# Antibody substitutions against a ribonuclease P protein

The target is the ribonuclease P protein component from a candidate division KSB1 bacterium.

Target sequence: MHSAKLYSLKAGERLRGRKEFDELFQKGKRLTGKFVVIYYLPNNKRKVGFTVSKHYRRAVDRNRIKRLLREVYRQNKTLFKGRFIFFAKYSKPLPQYSQILADVLTLGQQIENH

Starting antibody Fv, numbered sequentially along each chain: VH: EVQLQESGPSLVKPSQTLSLTCSVTGDSISSRYWSWIRKFPGNKLEYMGYIGGSGNTYYHPSLKSRISITRDTSKNQHYLQLSSVTTEDTATYYCANFNGEYWGEGTLVTVSA VL: DIVLTQSPATLSVTPGDSVSLSCRASQSIDKQLHWYQQKSHESPRLLIKYATQLQSGIPSRFSGSGSGTDFTLSINSVETEDFGMYFCQQLVSLTRTFGGGTKLEIK

The predicted pose of the binder on its target:
């Protein structure tokens, strides 16, 4: 079960449906940070999805973390050409913007540097 | 092959602004994040900050009132400015890509009256 | 902020010895740590990515281990070209702090 709904993104940029998410989970290159995991497949067209650990039991916490992921992506879109899932790992206390940003930047540079 | 080269004055007077250029060949500066790092006498390294592909920046909190990182994409260069320098800013200054795979040769800047 | 403590500060060895260099983080950084070598009059050189991954072009006598707060860089059979400074760097915080370094020198 995937939380595929994306707020504040253009419709053409969002991953749509279980099939698109499952393809990235199954076939995508997996890059693991302390707070974030990125799944990646190359593509000429941008597609992005945002998910969080099911261990975040409160909807307010899950929504807050998804918002942080979306904001980090929006501010750094030039790193991310292709298809991506951004997954927030469970963390106590909740991850801050700067912690998510540090992971996303470090992991995103691996994609560019082969 | 990505290559980086620092350039600028080797001697700067206290209270002036230190200005350095990083020239990049082998890749577009718009496609990567680029860092400035300095090494003090005594072999201590300090991460100063970065500039990203869209021109977005990060500055180390200890420097943020004095540091500016900018770019010129048409020249494929990015720049470091550090204002109000003191002798404690004497260091070898490096530019590098974000994950530290490519480094410039470094340039020694001495701050002295 | 995240502090990295490297030990020993100086390690004197004879070529052919095997050595281990320590880096300890003030809080968990998982595997988000790089190791660099810097020889005299040279720029830093990335050796190990993400605590354990050998960078392309680095000799296999170098290896990294650890996770969380305790990290080790190992050099199996030190060669004369290996003398110099070694630094760790954390990648969890945007401050991207370096450790104080270990000087590897000839005995």
């Amino acid at each position: 079960m995937h939380s595929a709904k994306l707020y504040s993104l253009k419709a053409g940029e969002r991953l749509r449906g279980r099939k698109e998410f499952d393809e990235l989970f199954q076939k995508g290159k997996r890059l693991t940070g302390k707070f974030v995991v990125i799944y990646y497949l190359p593509n000429n067209k941008r597609k992005v999805g945002f998910t969080v650990s099911k261990h975040y039991r409160r909807a307010v916490d899950r929504n807050r973390i998804k918002r942080l992921l979306r904001e980090v992506y929006r501010q750094n879109k030039t790193l991310f050409k292709g298809r991506f899932i951004f997954f927030a790992k469970y963390s106590k206390p909740l991850p801050q913007y700067s912690q998510i940003l540090a992971d996303v930047l470090t992991l995103g540079q691996q994609i560019e540097n082969h | 092959e990505v290559q980086l080269q620092e350039s600028g004055p080797s001697l700067v007077k206290p209270s002036q602004t230190l200005s350095l250029t990083c020239s990049v060949t082998g890749d577009s500066i718009s496609s990567r994040y680029w860092s400035w790092i300095r090494k003090f006498p005594g072999n201590k390294l300090e991460y100063m900050g970065y500039i990203g592909g869209s021109g977005n920046t990060y500055y180390h909190p200890s420097l943020k009132s004095r540091i500016s990182i900018t770019r010129d994409t048409s020249k494929n260069q990015h720049y470091l400015q550090l204002s109000s320098v003191t002798t404690e800013d004497t260091a070898t200054y490096y530019c590098a890509n974000f994950n530290g795979e490519y480094w410039g040769e470094g340039t020694l800047v001495t701050v002295s009256a | 902020d995240i502090v990295l403590t490297q030990s020993p500060a100086t390690l004197s060895v004879t070529p052919g010895d095997s050595v281990s260099l320590s880096c300890r983080a003030s809080q968990s950084i998982d595997k988000q740590l790089h190791w660099y070598q810097q020889k005299s009059h040279e720029s830093p050189r990335l050796l190990i990515k993400y605590a354990t991954q050998l960078q392309s072009g680095i000799p296999s006598r170098f290896s990294g281990s650890g996770s969380g707060t305790d990290f080790t860089l190992s050099i199996n059979s030190v060669e004369t070209e290996d003398f110099g400074m070694y630094f760790c760097q954390q990648l969890v915080s945007l401050t991207r702090t370096f450790g104080g370094g270990t000087k590897l020198e000839i005995k």

All structures and effects here come from computer predictions, and real binding may differ.

## Light-chain CDR-L1 and its partners

What happens with heavy-chain E101D + light-chain Q32Y, given that E101 hydrogen-bonds to target N113 and Q32 rests against target G33? Predicted binding is much weaker, with no reliable pose. Aspartate's shorter reach or tyrosine's bulk could be responsible. The starting design remains the reference, the best so far.

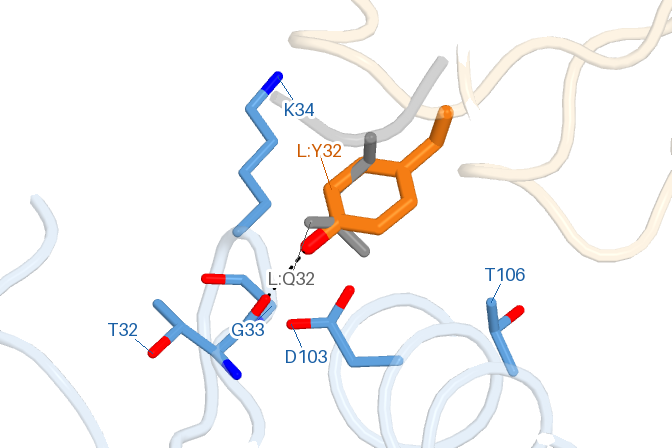
Light-chain Q32Y near target G33 and K34, with the old side chain gray, the new one orange and target residues blue. The close-ups each come from a single predicted structure, whose polar contacts are dashed; the text goes by what most predictions agree on, which may be fewer bonds.

How does heavy-chain G100K + light-chain D30G + Q32L fare? G100 has no steady contact, D30 forms salt bridges with target K34 and K89, and Q32 touches G33. The modelled interface deteriorates sharply. In a different pose, L32 meets target L105 and Q109, and the salt bridges are gone, which may have loosened an anchor.

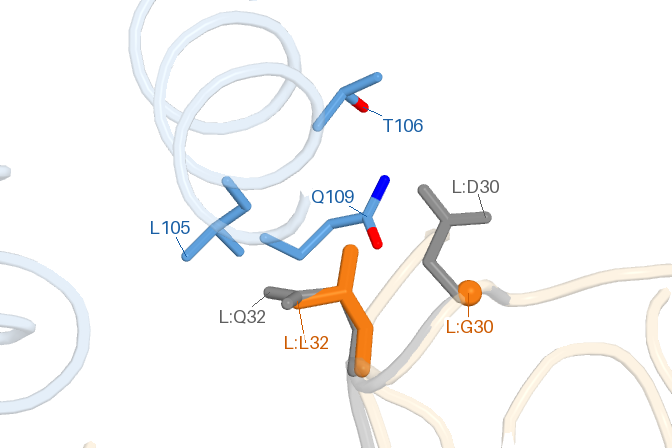
Light-chain Q32L + D30G near target L105 and Q109, with the old binder overlaid on the new pose.

What about heavy-chain I29V + light-chain I29V + D30N? Only the light-chain isoleucine brushes the target, at K34, beside D30's salt bridges. Predicted binding is stronger, and this becomes the reference. Neither valine makes steady contact, but N30 still packs against K34 and hydrogen-bonds to the target's G33 backbone, perhaps compensating for the lost charge.

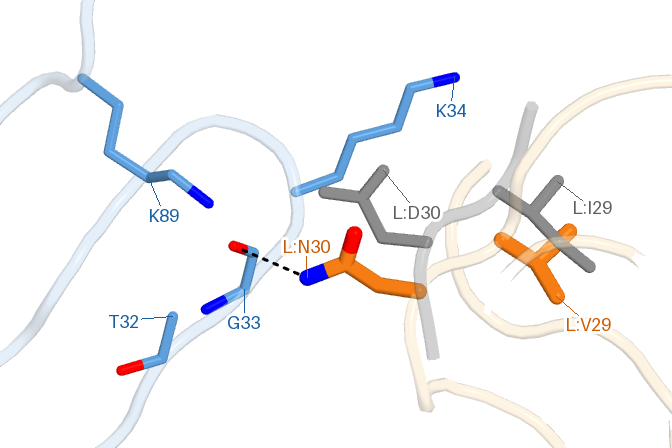
Light-chain D30N + I29V near target G33, K34 and K89.

## Heavy-chain loops and light-chain contacts

Heavy-chain Y33 hydrogen-bonds to target N76 and packs against L79 and L105, while light-chain V92 touches target K34. What does Y33F + V92Y do? The pair is predicted to diminish binding greatly, leaving no dependable pose. Phenylalanine lacks the hydrogen-bonding hydroxyl, though crowding at position 92 is also plausible.

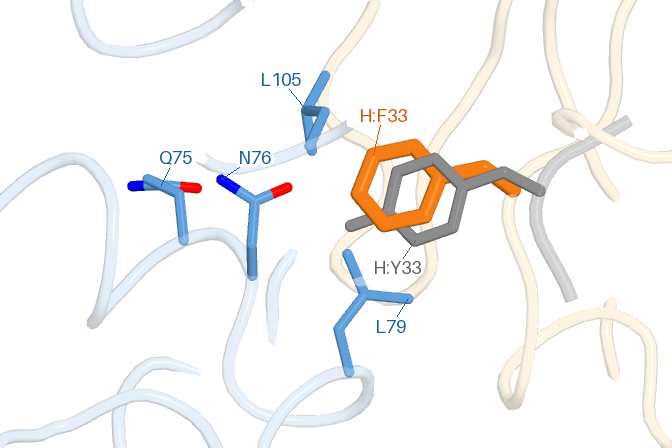
Heavy-chain Y33F near target N76, L79 and L105.

What follows from heavy-chain S31T + G53P, where S31 has no steady contact and G53 grazes target T78? The modelled interface improves, and both substitutions carry forward. Contacts are essentially unchanged and do not explain this, although proline may stiffen CDR-H2.

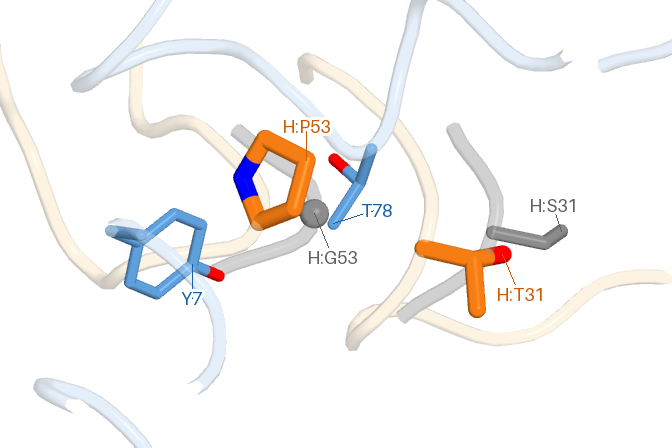
Heavy-chain G53P + S31T near target Y7 and T78.

How does heavy-chain G100P + light-chain N30D + T95L compare? Of the old residues, only N30 holds the target, at K34 and the T32 and G33 backbone. Predicted binding is about the same, so the reference stays. D30 trades the backbone bonds for a salt bridge to K89, and gains and losses elsewhere may cancel.

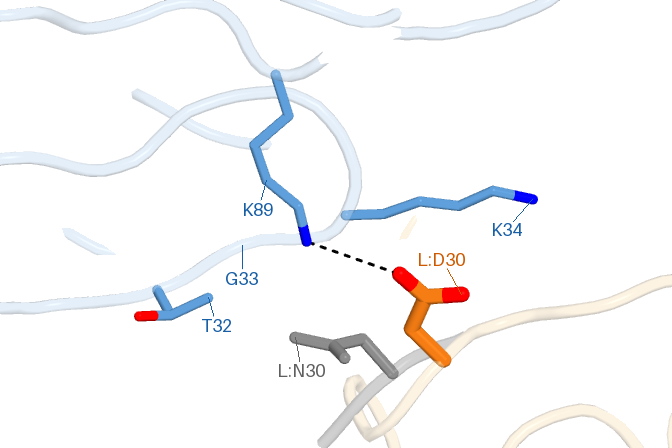
Light-chain N30D near target T32, G33, K34 and K89.

What comes of heavy-chain P53G + G100P + light-chain K31A + T52D, when the only contact among them is P53 brushing target T78? The modelled interface deteriorates markedly. Heavy-chain N99 leaves target Q109, and light-chain N30 loses its bond to target T32. The effect seems indirect, perhaps through altered loop shape.

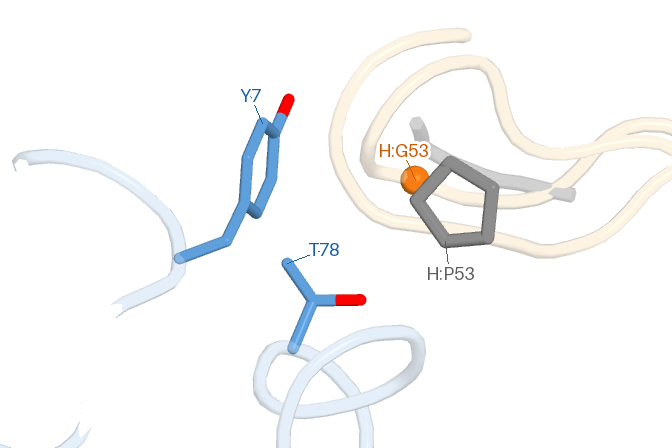
Heavy-chain P53G near target Y7 and T78.

What is expected of heavy-chain R32S + S54D + N99H + light-chain S28E? R32 has no steady contact, S54 touches target Y7, N99 touches Q109, and S28's backbone bonds to K34. Predicted binding is far weaker, and no trustworthy pose emerges. Histidine may fit poorly beside Q109, but the causes cannot be separated.

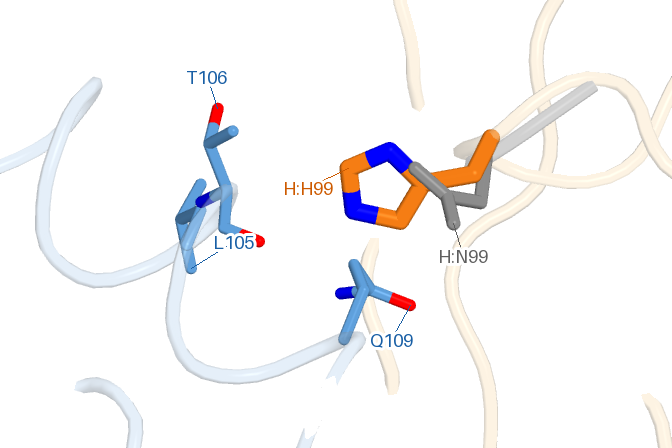
Heavy-chain N99H near target T106 and Q109, with the variant overlaid on the earlier pose.

## The target helix around T106 and Q110

Light-chain Y50 packs against target T106 and Q110 and hydrogen-bonds to the T106 backbone. What if Y50F joins the earlier trio, giving heavy-chain G100P + light-chain N30D + Y50F + T95L? This set is predicted to boost binding and becomes the reference. The pose shifts: F50 also reaches target L107, heavy-chain N97 and F98 hydrogen-bond to Q109, and light-chain D30 pairs with K89. Since the trio alone made little difference, Y50F accounts for the gain in this background, probably by letting the ring settle closer against the helix.

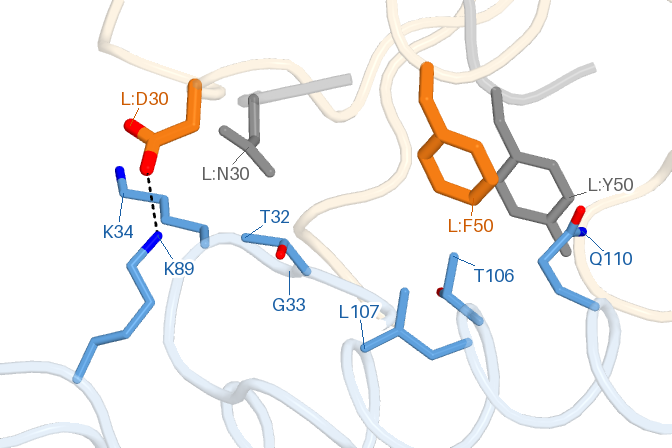
Light-chain Y50F + N30D near target T106, L107, Q110, K34 and K89.

How does heavy-chain T31S + E101D + light-chain F50Y turn out? T31 grazes target L79, E101 now hydrogen-bonds to Q110, and F50 lies against T106, L107 and Q110. The modelled interface deteriorates severely. The pose moves and S31's backbone bonds to target T78, but D101 has no steady contact and Y50 keeps only Q110. A looser hold on the helix is the likely cost.

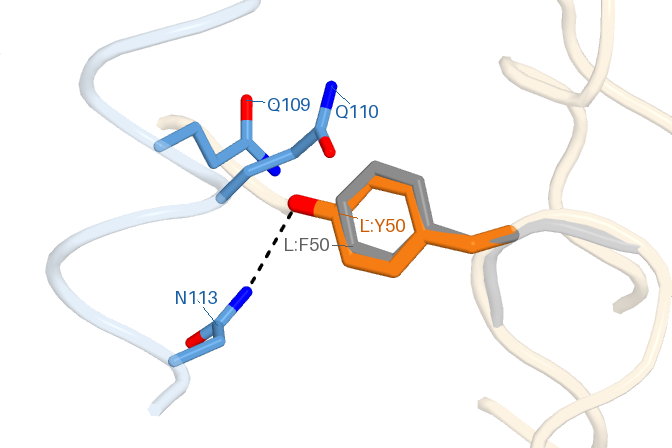
Light-chain F50Y near target Q109, Q110 and N113, with the old binder overlaid on the new pose.

What about heavy-chain T31V + Y33R + light-chain D30Y, affecting the slight contact with target L79, the tyrosine's hold on N76, L79 and L105, and the salt bridge to K89? Predicted binding is much weaker, with no credible pose. Arginine probably suits the leucine patch poorly, and Y30 offers the lysine no opposite charge.

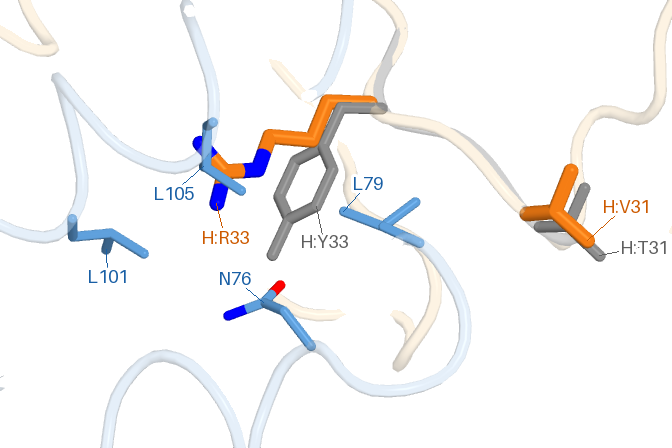
Heavy-chain Y33R + T31V near target N76, L79 and L105, with the variant overlaid on the earlier pose.

Heavy-chain S54 skims target Y7, while light-chain L91 and R96 both hydrogen-bond to target T106, L91 through its backbone. What does S54A + L91H + R96T do? It is predicted to diminish binding substantially, and the pose becomes uncertain. Threonine may be too short to replace arginine, and histidine may spoil L91's packing against T106.

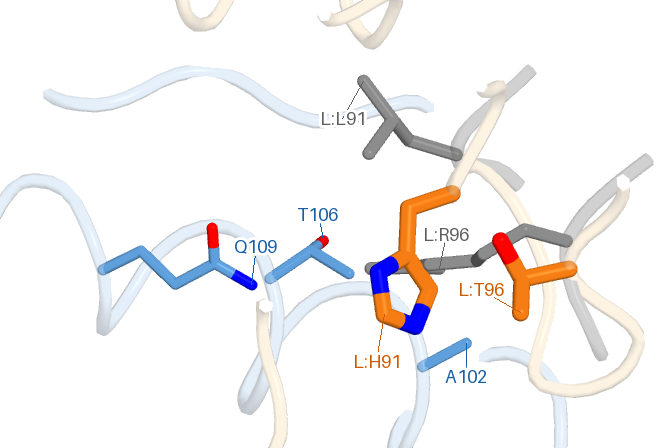
Light-chain L91H + R96T near target A102, T106 and Q109.

## Contacts across both chains

Where does heavy-chain P53G + light-chain Q32Y + F50Y lead? P53 brushes target T78 and L79, Q32 touches G33, and F50 covers T106, L107 and Q110. The modelled interface deteriorates greatly and has no settled pose. Each substitution has appeared in another much weaker prediction, but never alone, so any could contribute.

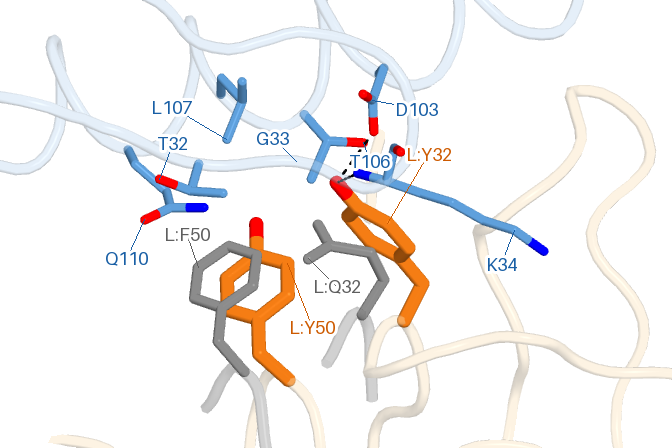
Light-chain Q32Y + F50Y near target G33, T106, L107 and Q110.

How does heavy-chain T31S + P100M + light-chain V92T + L94V fare? T31 and P100 graze target L79 and Q109 respectively, V92 touches K34, and L94 nestles against S98, L101 and A102. Predicted binding is far weaker, without a reliable pose. Valine may underfill L94's largely nonpolar site, and losing proline could loosen CDR-H3.

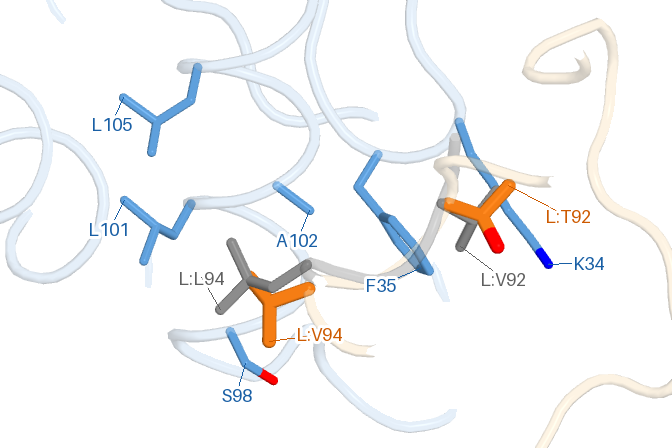
Light-chain L94V + V92T near target K34, S98, L101 and A102.

What does heavy-chain E101D + light-chain F50Y do without T31S, given that both old residues contact target Q110 and F50 also meets T106 and L107? Again the modelled interface deteriorates sharply. D101 loses its bond, Y50 touches only Q110, and heavy-chain N97 and F98 lose their bonds to Q109. The pair thus suffices for the loss, though each one's share is unknown.

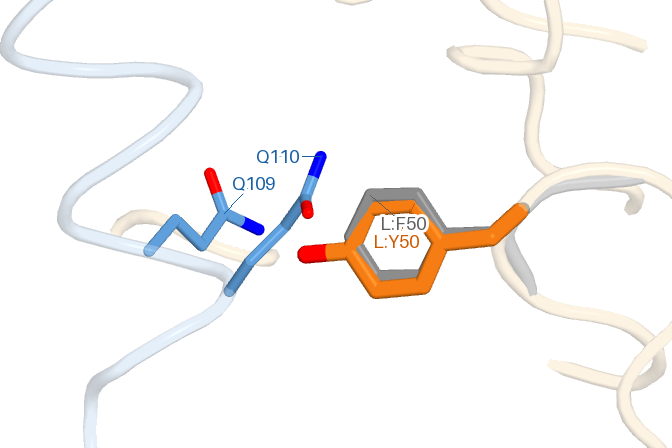
Light-chain F50Y near target Q109 and Q110, with the old binder overlaid on the new pose.

What happens with heavy-chain Y33E + light-chain L91F, replacing residues that hold target N76, L79 and L105 on one side and T106 on the other? The pair is predicted to diminish binding strongly, and no convincing pose is found. Glutamate would put charge against leucines, while phenylalanine may crowd T106.

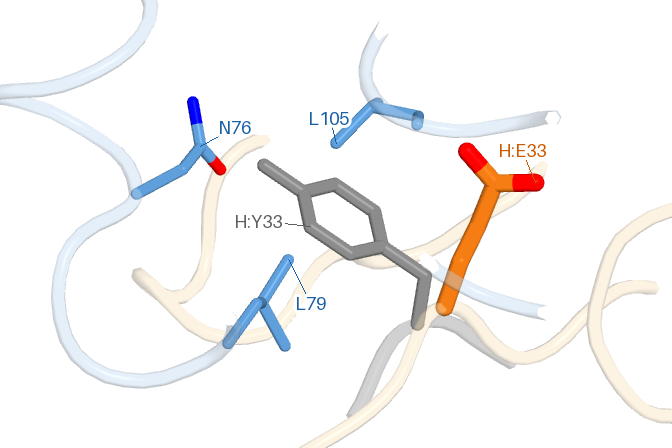
Heavy-chain Y33E near target N76, L79 and L105, with the variant overlaid on the earlier pose.

Heavy-chain N99 hydrogen-bonds to target Q109 and the T106 backbone, and light-chain D30 pairs with target K89. What results from N99T + D30R? Predicted binding is much weaker. In a shifted pose, T99 only brushes Q109, and R30 skims target G33, K34 and D103. Threonine probably cannot reproduce asparagine's bonding, and the lysines may repel arginine.

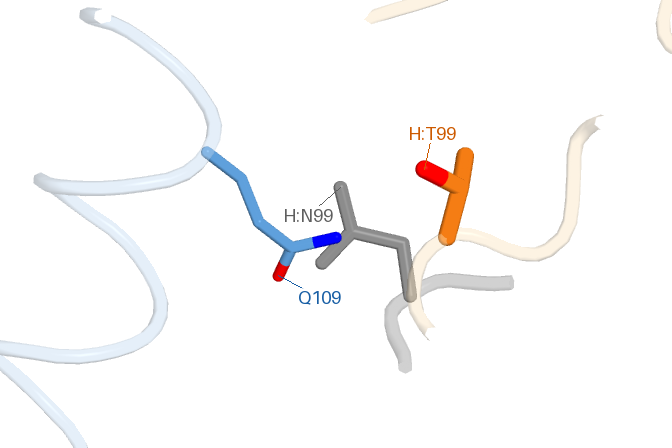
Heavy-chain N99T near target Q109, with the old binder overlaid on the new pose.

## What the target asks of a binder

The best design comes from the step that introduced light-chain Y50F. It carries heavy-chain I29V + S31T + G53P + G100P and light-chain I29V + Y50F + T95L, with light-chain D30 restored. Its predicted binding is far stronger than the starting design's, and its interface is modelled with confidence.

Final sequence: VH: EVQLQESGPSLVKPSQTLSLTCSVTGDSVSTRYWSWIRKFPGNKLEYMGYIGPSGNTYYHPSLKSRISITRDTSKNQHYLQLSSVTTEDTATYYCANFNPEYWGEGTLVTVSA VL: DIVLTQSPATLSVTPGDSVSLSCRASQSVDKQLHWYQQKSHESPRLLIKFATQLQSGIPSRFSGSGSGTDFTLSINSVETEDFGMYFCQQLVSLLRTFGGGTKLEIK

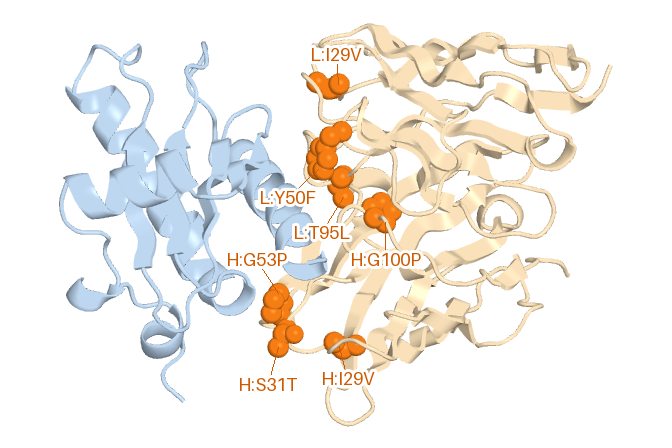
The final complex, with the target pale blue, the binder pale orange and side chains that differ from the start as orange spheres.

The predictions favor a close hold on the target helix from S98 to Q110. On the light chain, that means phenylalanine at 50 against target T106, L107 and Q110, leucines at 91 and 94 for packing, and arginine at 96 to reach T106. On the heavy chain, it means N97, F98 and N99 bonding around Q109, and a full-length glutamate at 101 for Q110. To either side, the predictions favor heavy-chain Y33, whose ring covers target L79 and L105 while its hydroxyl can reach N76, and aspartate or asparagine at light-chain 30 by target K34 and K89.

They disfavor combinations that put charge at heavy-chain 33, arginine at light-chain 30 or bulky rings at light-chain 32, 91 or 92, or that shorten the side chains reaching the helix. These cautions rest on grouped substitutions, and only light-chain Y50F is isolated as a predicted gain.